# Fitting a minibinder to a DUF192 protein

A phenylalanine in a loop of the target, a DUF192 domain-containing protein from Actinomycetota, marks the site where the helices of an 83-residue minibinder gather. All structures here are predictions, and every effect on binding is computed from them rather than measured.

Target sequence: MSVPGATAPAPTVTSTEPPAPSTTSTTLAPEPATGDVEGFEIIEIEIDGERMSVAVADTPDLRQQGLMFVEDLGDLGGMLFDFGAESQGGFWMKNTLIPLDIAFFDGEGALVAMIGMVPCEADPCPTYDPGVSYSYAIEVPAGDFADLPDDARLGF

Starting binder: GKEVKERVKKLLDKLRELFKDNESARILFNNLYKAILRRVEEDEKGMSYEKVKELIRESFESLFKQFGKIYEKKDKILKILDQ

Predicted complex (target, then binder):
């Protein structure tokens, strides 16, 4: 049984306050082990009804780092690449040591593409481009999205 | 072997000191640190120390192009690797 965290305080309406992380009561087990993954915020997401803990890459630098040199994800299901807006373009696996599946979701959480990717340690590395716009991409160990249906939804 | 692993650890420890003042670079290098040691331990034929240095150099060549905080240390990194 998870113990709820601290309740969120009532919001104070002041100018200049940066957006605070949500501080709602949650039912929480101990923090997931993150293996080789450090320096990323960890959140819970839901994909096709299944909950998982993911590291969040939501800045250009964090997205560029991605899962480079990571072999052990610990308890994490993968990494969420949050672009903050509709984006285009591909991913590559330079310095990525484990095979991954990547699923792409639009801003409403609909699955728009899924691609299997293989490790690449030396140039040239191929680019995996879904050919469609997306707002989120999620990388998981290869095979973990094998049964993901075409109508899968990403939720937070 | 064991002797090569210990020399590799000493080399990686010297390199790690270069990144202790930048959290993202430190974390990225710590992962490279672990990956190199795993590779050395898993190689059935046994990697030479010189081959390991080449692997580390190749990893940094890519990182120099992608991460400014790593590139800032390029000369010191290459000096350590050339010793």
């Amino acid at each position: 049984m998870s113990v709820p965290g601290a309740t969120a305080p009532a919001p104070t309406v002041t100018s200049t306050e940066p957006p605070a992380p949500s501080t709602t009561s949650t039912t929480l087990a101990p923090e997931p082990a993150t293996g080789d993954v450090e320096g990323f915020e960890i959140i819970e997401i839901e994909i096709d009804g299944e909950r998982m803990s993911v590291a969040v890459a939501d800045t250009p630098d964090l997205r560029q780092q991605g899962l480079m040199f990571v072999e052990d994800l610990g308890d994490l299901g993968g990494m969420l690449f949050d672009f903050g807006a509709e984006s285009q373009g591909g991913f590559w696996m330079k310095n990525t040591l484990i095979p991954l599946d990547i699923a792409f979701f639009d801003g409403e959480g609909a699955l728009v593409a899924m691609i299997g990717m293989v490790p690449c340690e030396a140039d040239p590395c191929p680019t995996y481009d879904p050919g469609v716009s997306y707002s989120y991409a999620i990388e998981v160990p290869a095979g973990d999205f094998a049964d993901l249906p075409d109508d899968a939804r990403l939720g937070f | 072997g064991k002797e090569v692993k210990e020399r590799v650890k000493k080399l990686l420890d010297k390199l790690r000191e270069l990144f202790k003042d930048n959290e993202s670079a430190r974390i990225l290098f710590n992962n490279l640190y672990k990956a190199i040691l795993r590779r050395v331990e898993e190689d059935e034929k046994g990697m030479s120390y010189e081959k390991v240095k080449e692997l580390i150099r190749e990893s940094f060549e890519s990182l120099f192009k992608q991460f400014g905080k790593i590139y800032e240390k390029k000369d010191k990194i290459l000096k350590i690797l050339d010793q």

That phenylalanine is target F69. Each mutant is built on and compared with the incumbent, the best design so far.

## The end of helix 3

Binder Q66 lies against target W92 and forms a backbone hydrogen bond to Q64, while binder E58 has no steady partner. What comes of E58→K with Q66→L? Computed binding goes up, and both mutations are kept. L66 nestles against target Q64, W92 and K94, whereas K58 stays unengaged. Leucine probably suits the tryptophan ring and lysine's hydrocarbon stem, though neither mutation is tested alone.

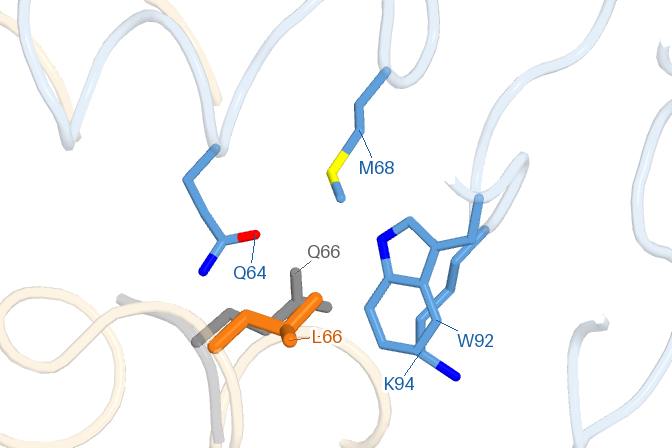
Q66→L, with the old side chain gray, the new one orange, and target Q64, M68, W92 and K94 blue. Throughout, dashed lines are the polar contacts of just the one model drawn; the discussion ignores those that don't recur across predictions.

In the adjoining loop, binder F67 rests on target Q64, Q65 and M68. How does F67→L fare? It brings a large predicted loss. No reliable pose emerges, suggesting that leucine cannot cover this surface as the broad ring does.

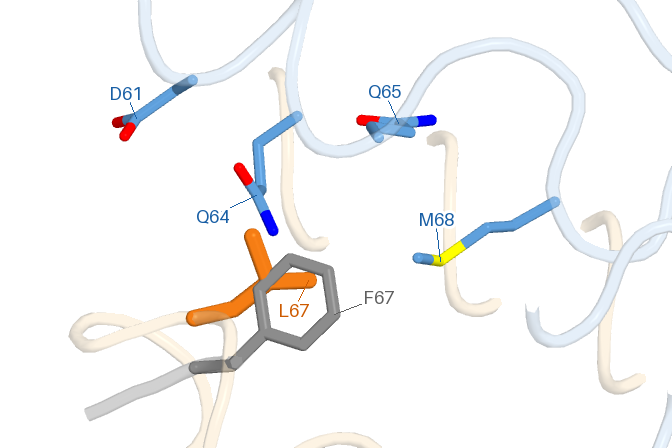
F67→L beside target D61, Q64, Q65 and M68.

## Helix 2 and the acidic loops

Binder E42 sits close to target E71. What does E42→R do? It is predicted to strengthen binding and joins the incumbent. R42 forms a salt bridge with E71, probably turning repulsion into attraction. Meanwhile binder R39 gains a bridge to target E121, and binder R38 loses its bridge to E71.

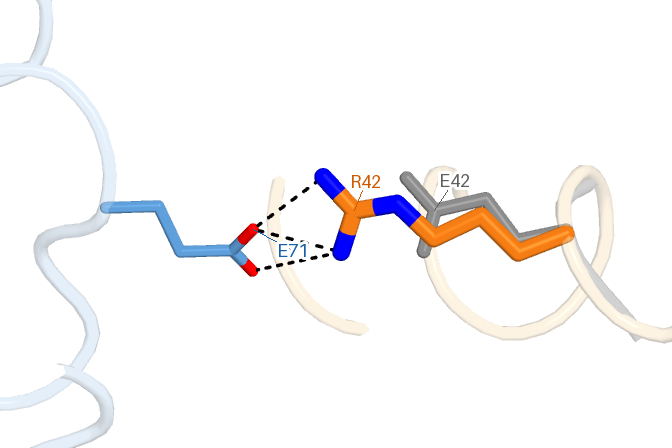
E42→R beside target E71.

Binder N31 hydrogen-bonds to the backbone of target D36 and touches F69. What follows from N31→D? Computed binding drops sharply, leaving no dependable pose. Aspartate lacks the amide's hydrogen-bond donor and brings negative charge near D36, either of which could be responsible.

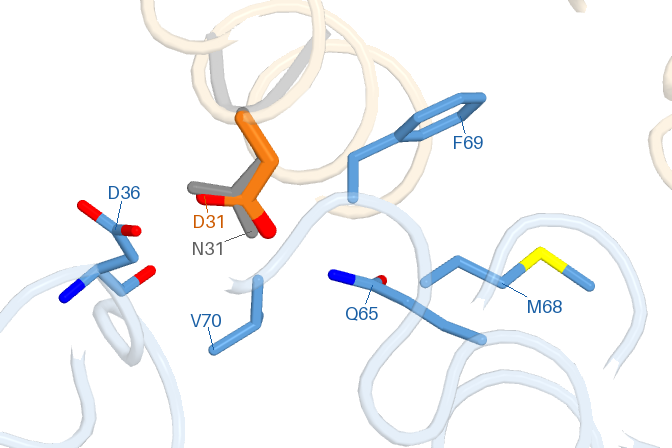
N31→D laid onto the earlier pose, near target D36 and F69.

Binder R38 and R42 form salt bridges with target D36 and E71, respectively. What about R38→Q with R42→W? This is a much poorer predicted binder, and it cannot be placed with confidence. Losing positive charge beside the acidic loops is a likely cause.

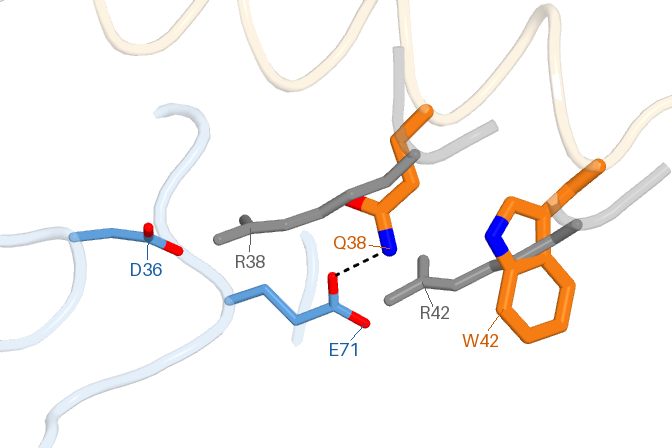
R38→Q and R42→W beside target D36 and E71.

## Across helices 2 and 3

Binder I27 grazes target E38, G39 and Q65, and binder S59 grazes target F69. Where do I27→L and S59→K lead? Computed binding falls steeply, and the pose becomes uncertain. A long, charged lysine may crowd F69, but this mutant cannot separate the two effects.

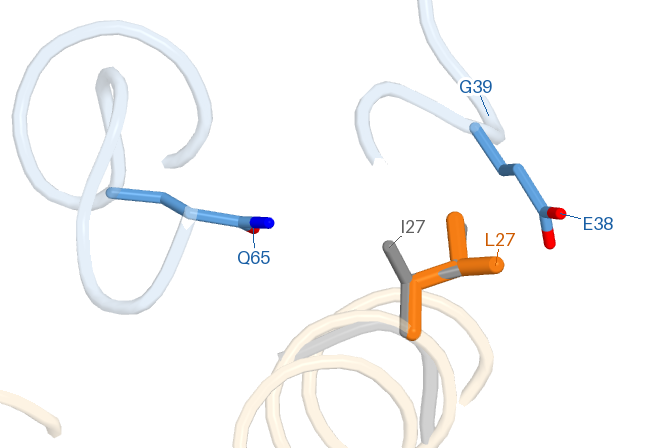
I27→L laid onto the earlier pose, near target E38, G39 and Q65.

Binder R38 pairs with target D36, while binder L66 sits against target Q64, W92 and K94. What happens with R38→L and L66→I? The predicted loss is large. L38 only brushes target E71, and I66 touches W92 and Q64, with a backbone hydrogen bond to the latter, but misses K94. Both the lost salt bridge and the altered packing may contribute.

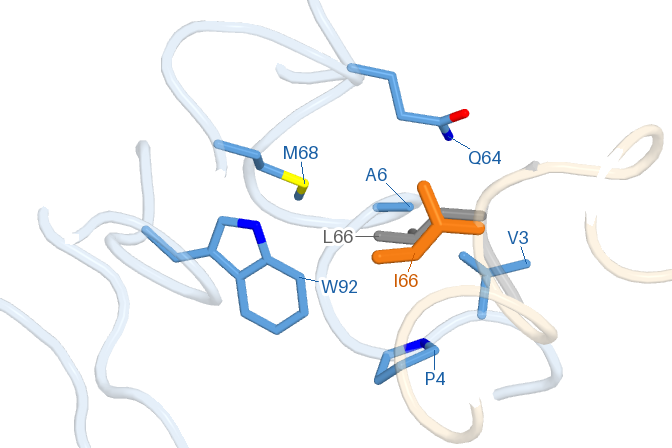
L66→I near target Q64, M68 and W92, with the old binder laid onto the new pose.

Binder S24 skims target Q65, and binder R42 bridges to target E71. How do S24→Q and R42→V compare? Computed binding is about level, so the incumbent stays. Q24 hydrogen-bonds to target Q65 and the backbone of D61, while V42 has no steady partner. Binder R26 and R38 gain bridges to target E38 and E71, but binder L28 leaves F69. These changes may cancel out.

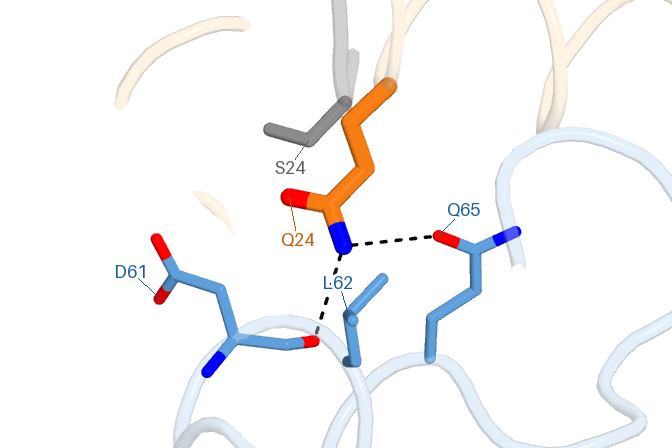
S24→Q beside target D61, L62 and Q65.

Binder N22, in the loop before helix 2, makes no lasting contact with the target. What does N22→D change? Predicted binding is essentially unchanged, and the mutation is not kept. D22 finds no partner either, which probably explains the indifference.

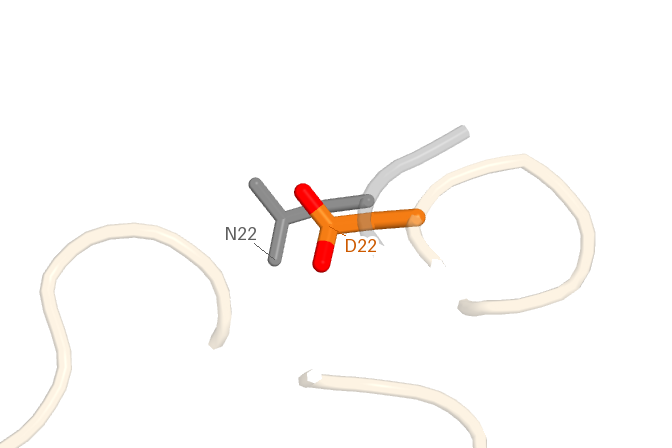
N22→D, with no target residue close enough to draw.

Binder R38 bridges to target D36, and binder F67 covers target Q64, Q65 and M68. What of R38→Y with F67→R? Together they are predicted to weaken binding greatly. No convincing complex forms, plausibly because a salt bridge and aromatic packing disappear at once.

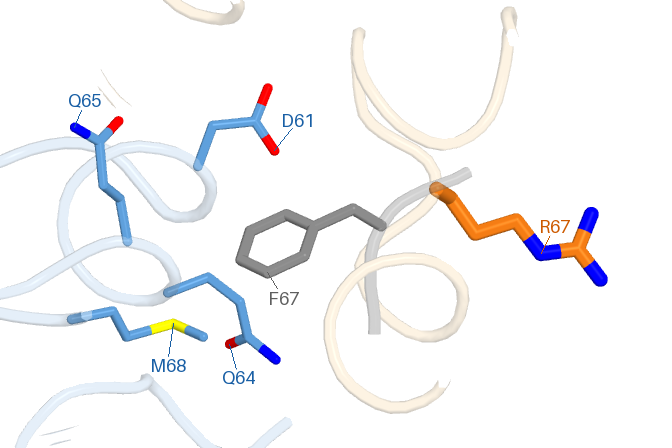
F67→R beside target D61, Q64, Q65 and M68.

## Around target F69 and its flanks

Binder L28 presses against target Q65 and F69. What is the effect of L28→Q? Computed binding goes far down, with no trustworthy pose. A polar amide seems ill suited to burial against the aromatic ring.

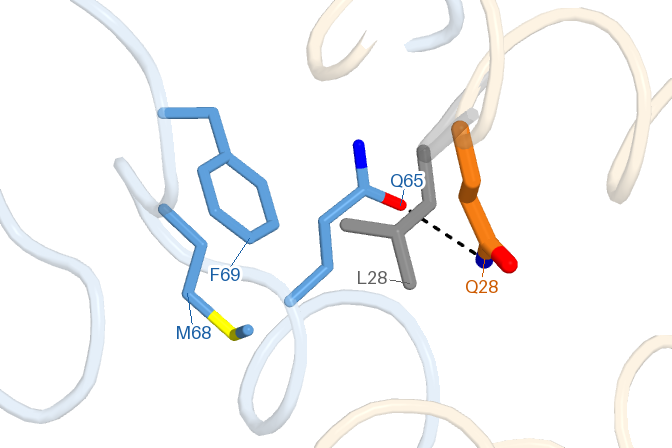
L28→Q beside target Q65, M68 and F69.

Binder I27 lightly touches target E38, G39 and Q65, while binder F60 has no steady target contact. How do I27→L and F60→M turn out? The mutant is a better predicted binder and becomes the incumbent. L27 settles against E38 and M60 remains unengaged, so the contacts do little to explain the gain. The result does suggest that S59→K was the problem in the earlier pairing with I27→L.

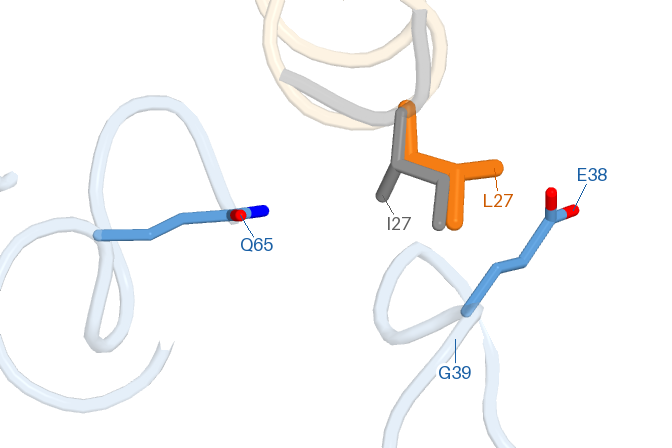
I27→L beside target E38, G39 and Q65.

Binder K34 forms a salt bridge with target D36, and binder F67 lies on target Q64, Q65 and M68. What do K34→H and F67→I bring? A large predicted loss follows, and the binder's placement is unresolved. Histidine is mostly uncharged and isoleucine has no ring, so both contacts may suffer.

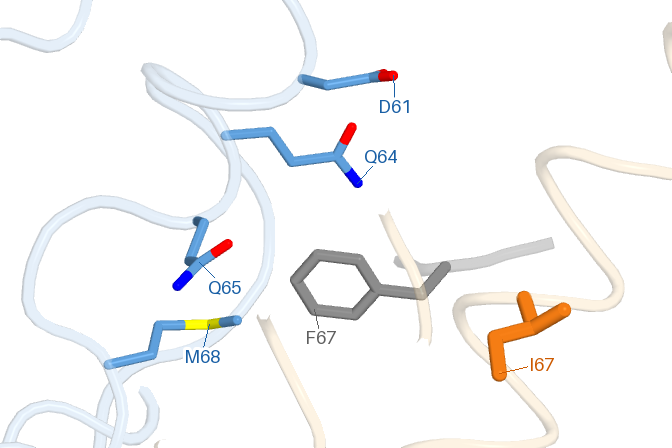
F67→I beside target D61, Q64, Q65 and M68.

Binder L27 leans on target E38, and binder L63 on target F69. What if L27→Y is combined with L63→S? Computed binding plunges, and no reliable pose is found. Serine probably leaves F69 less covered, although tyrosine's bulk could also matter.

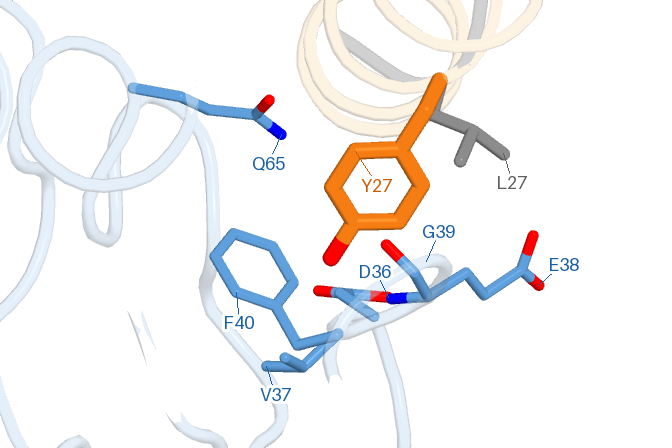
L27→Y laid onto the earlier pose, near target E38, G39, F40 and Q65.

Binder L28 meets target Q65 and F69, while binder S62 hydrogen-bonds to target N95. How does L28→K with S62→A perform? It is a far poorer predicted binder, with an uncertain pose. Lysine may share glutamine's difficulty beside F69, and alanine also removes a hydrogen-bonding hydroxyl.

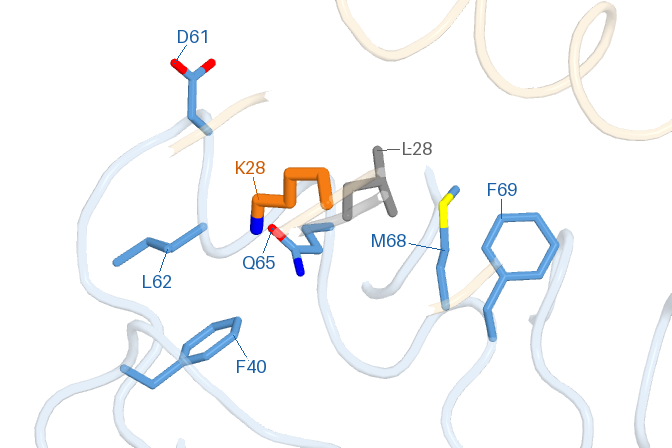
L28→K laid onto the earlier pose, near target Q65, M68 and F69.

Binder L32 touches target F69, and binder K34 pairs with target D36. What results from L32→I and K34→E? The pair is predicted to weaken binding severely, and no clear arrangement emerges. Repulsion between binder E34 and target D36 is plausible, though isoleucine's different branching might also disturb the packing.

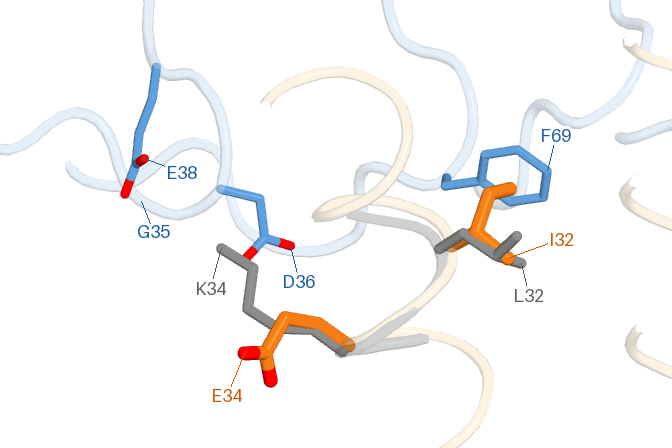
L32→I and K34→E laid onto the earlier pose, near target D36 and F69.

## The edges of the interface

Binder E23 has no steady partner, and binder L27 rests on target E38. What happens with E23→F and L27→I? Computed binding goes down. F23 now contacts target G39, and I27 lies against target G39 and F40 instead of E38. This fits a preference for leucine at binder position 27, but does not isolate it.

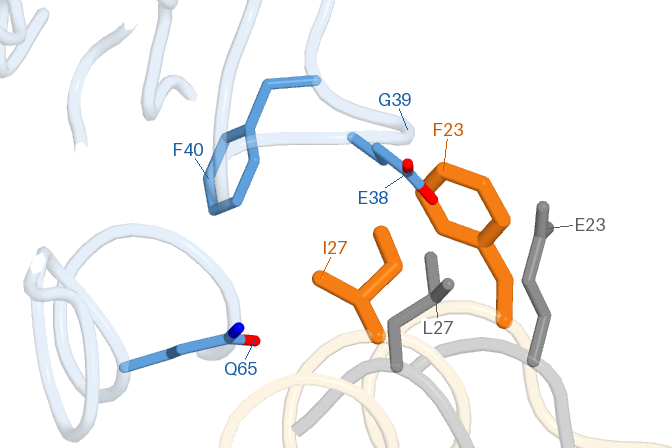
L27→I and E23→F beside target E38, G39, F40 and Q65.

Binder L66 contacts target Q64, W92 and K94, and binder F67 contacts target Q64, Q65 and M68. Where do L66→D and F67→Q lead? They give a predicted loss, though the mutant retains a pose. D66 makes a backbone hydrogen bond to Q64 and a salt bridge with K94, and binder S62 gains a backbone hydrogen bond to K94. Q67 only brushes the ring's former partners. The polar links may partly offset the lost hydrophobic packing.

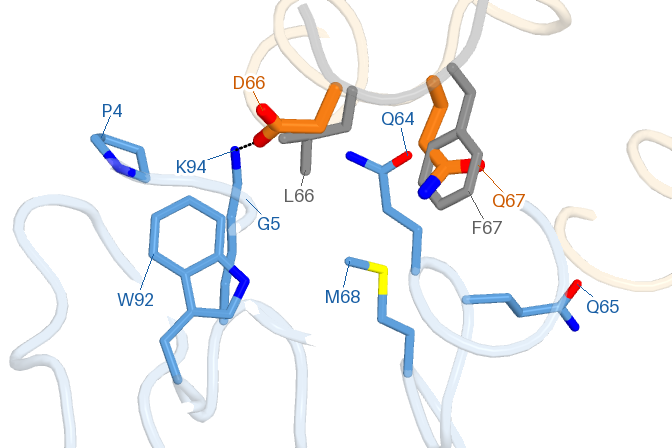
L66→D and F67→Q beside target Q64, Q65, M68, W92 and K94.

## The whole interface

The best design carries I27→L, E42→R, E58→K, F60→M and Q66→L, and is a far better predicted binder than the start.

Final binder: GKEVKERVKKLLDKLRELFKDNESARLLFNNLYKAILRRVERDEKGMSYEKVKELIRKSMESLFKLFGKIYEKKDKILKILDQ

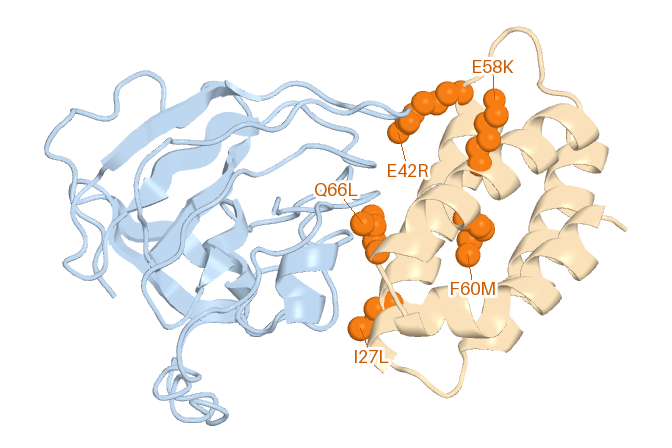
The final complex, with the target pale blue, the binder pale orange and side chains that differ from the start as orange spheres.

The predictions favor a hydrophobic cradle for target F69, built from binder L28, L32 and L63 with a small S59 alongside. They also favor an amide at binder 31 for the backbone of target D36, and phenylalanine at binder 67 over target Q64, Q65 and M68. Single mutations support L28, N31 and F67 directly. The case for the other cradle residues, for L27 and L66, and for binder S62 against target N95 rests on paired mutations.

Along helix 2, the predictions favor positive charge: binder K34 and R38 facing target D36, and R42 facing target E71. At position 42, simply removing the acid may supply part of the benefit. Avoid acidic side chains facing these target acids, polar replacements for the leucines around F69, and giving up the ring at binder 67.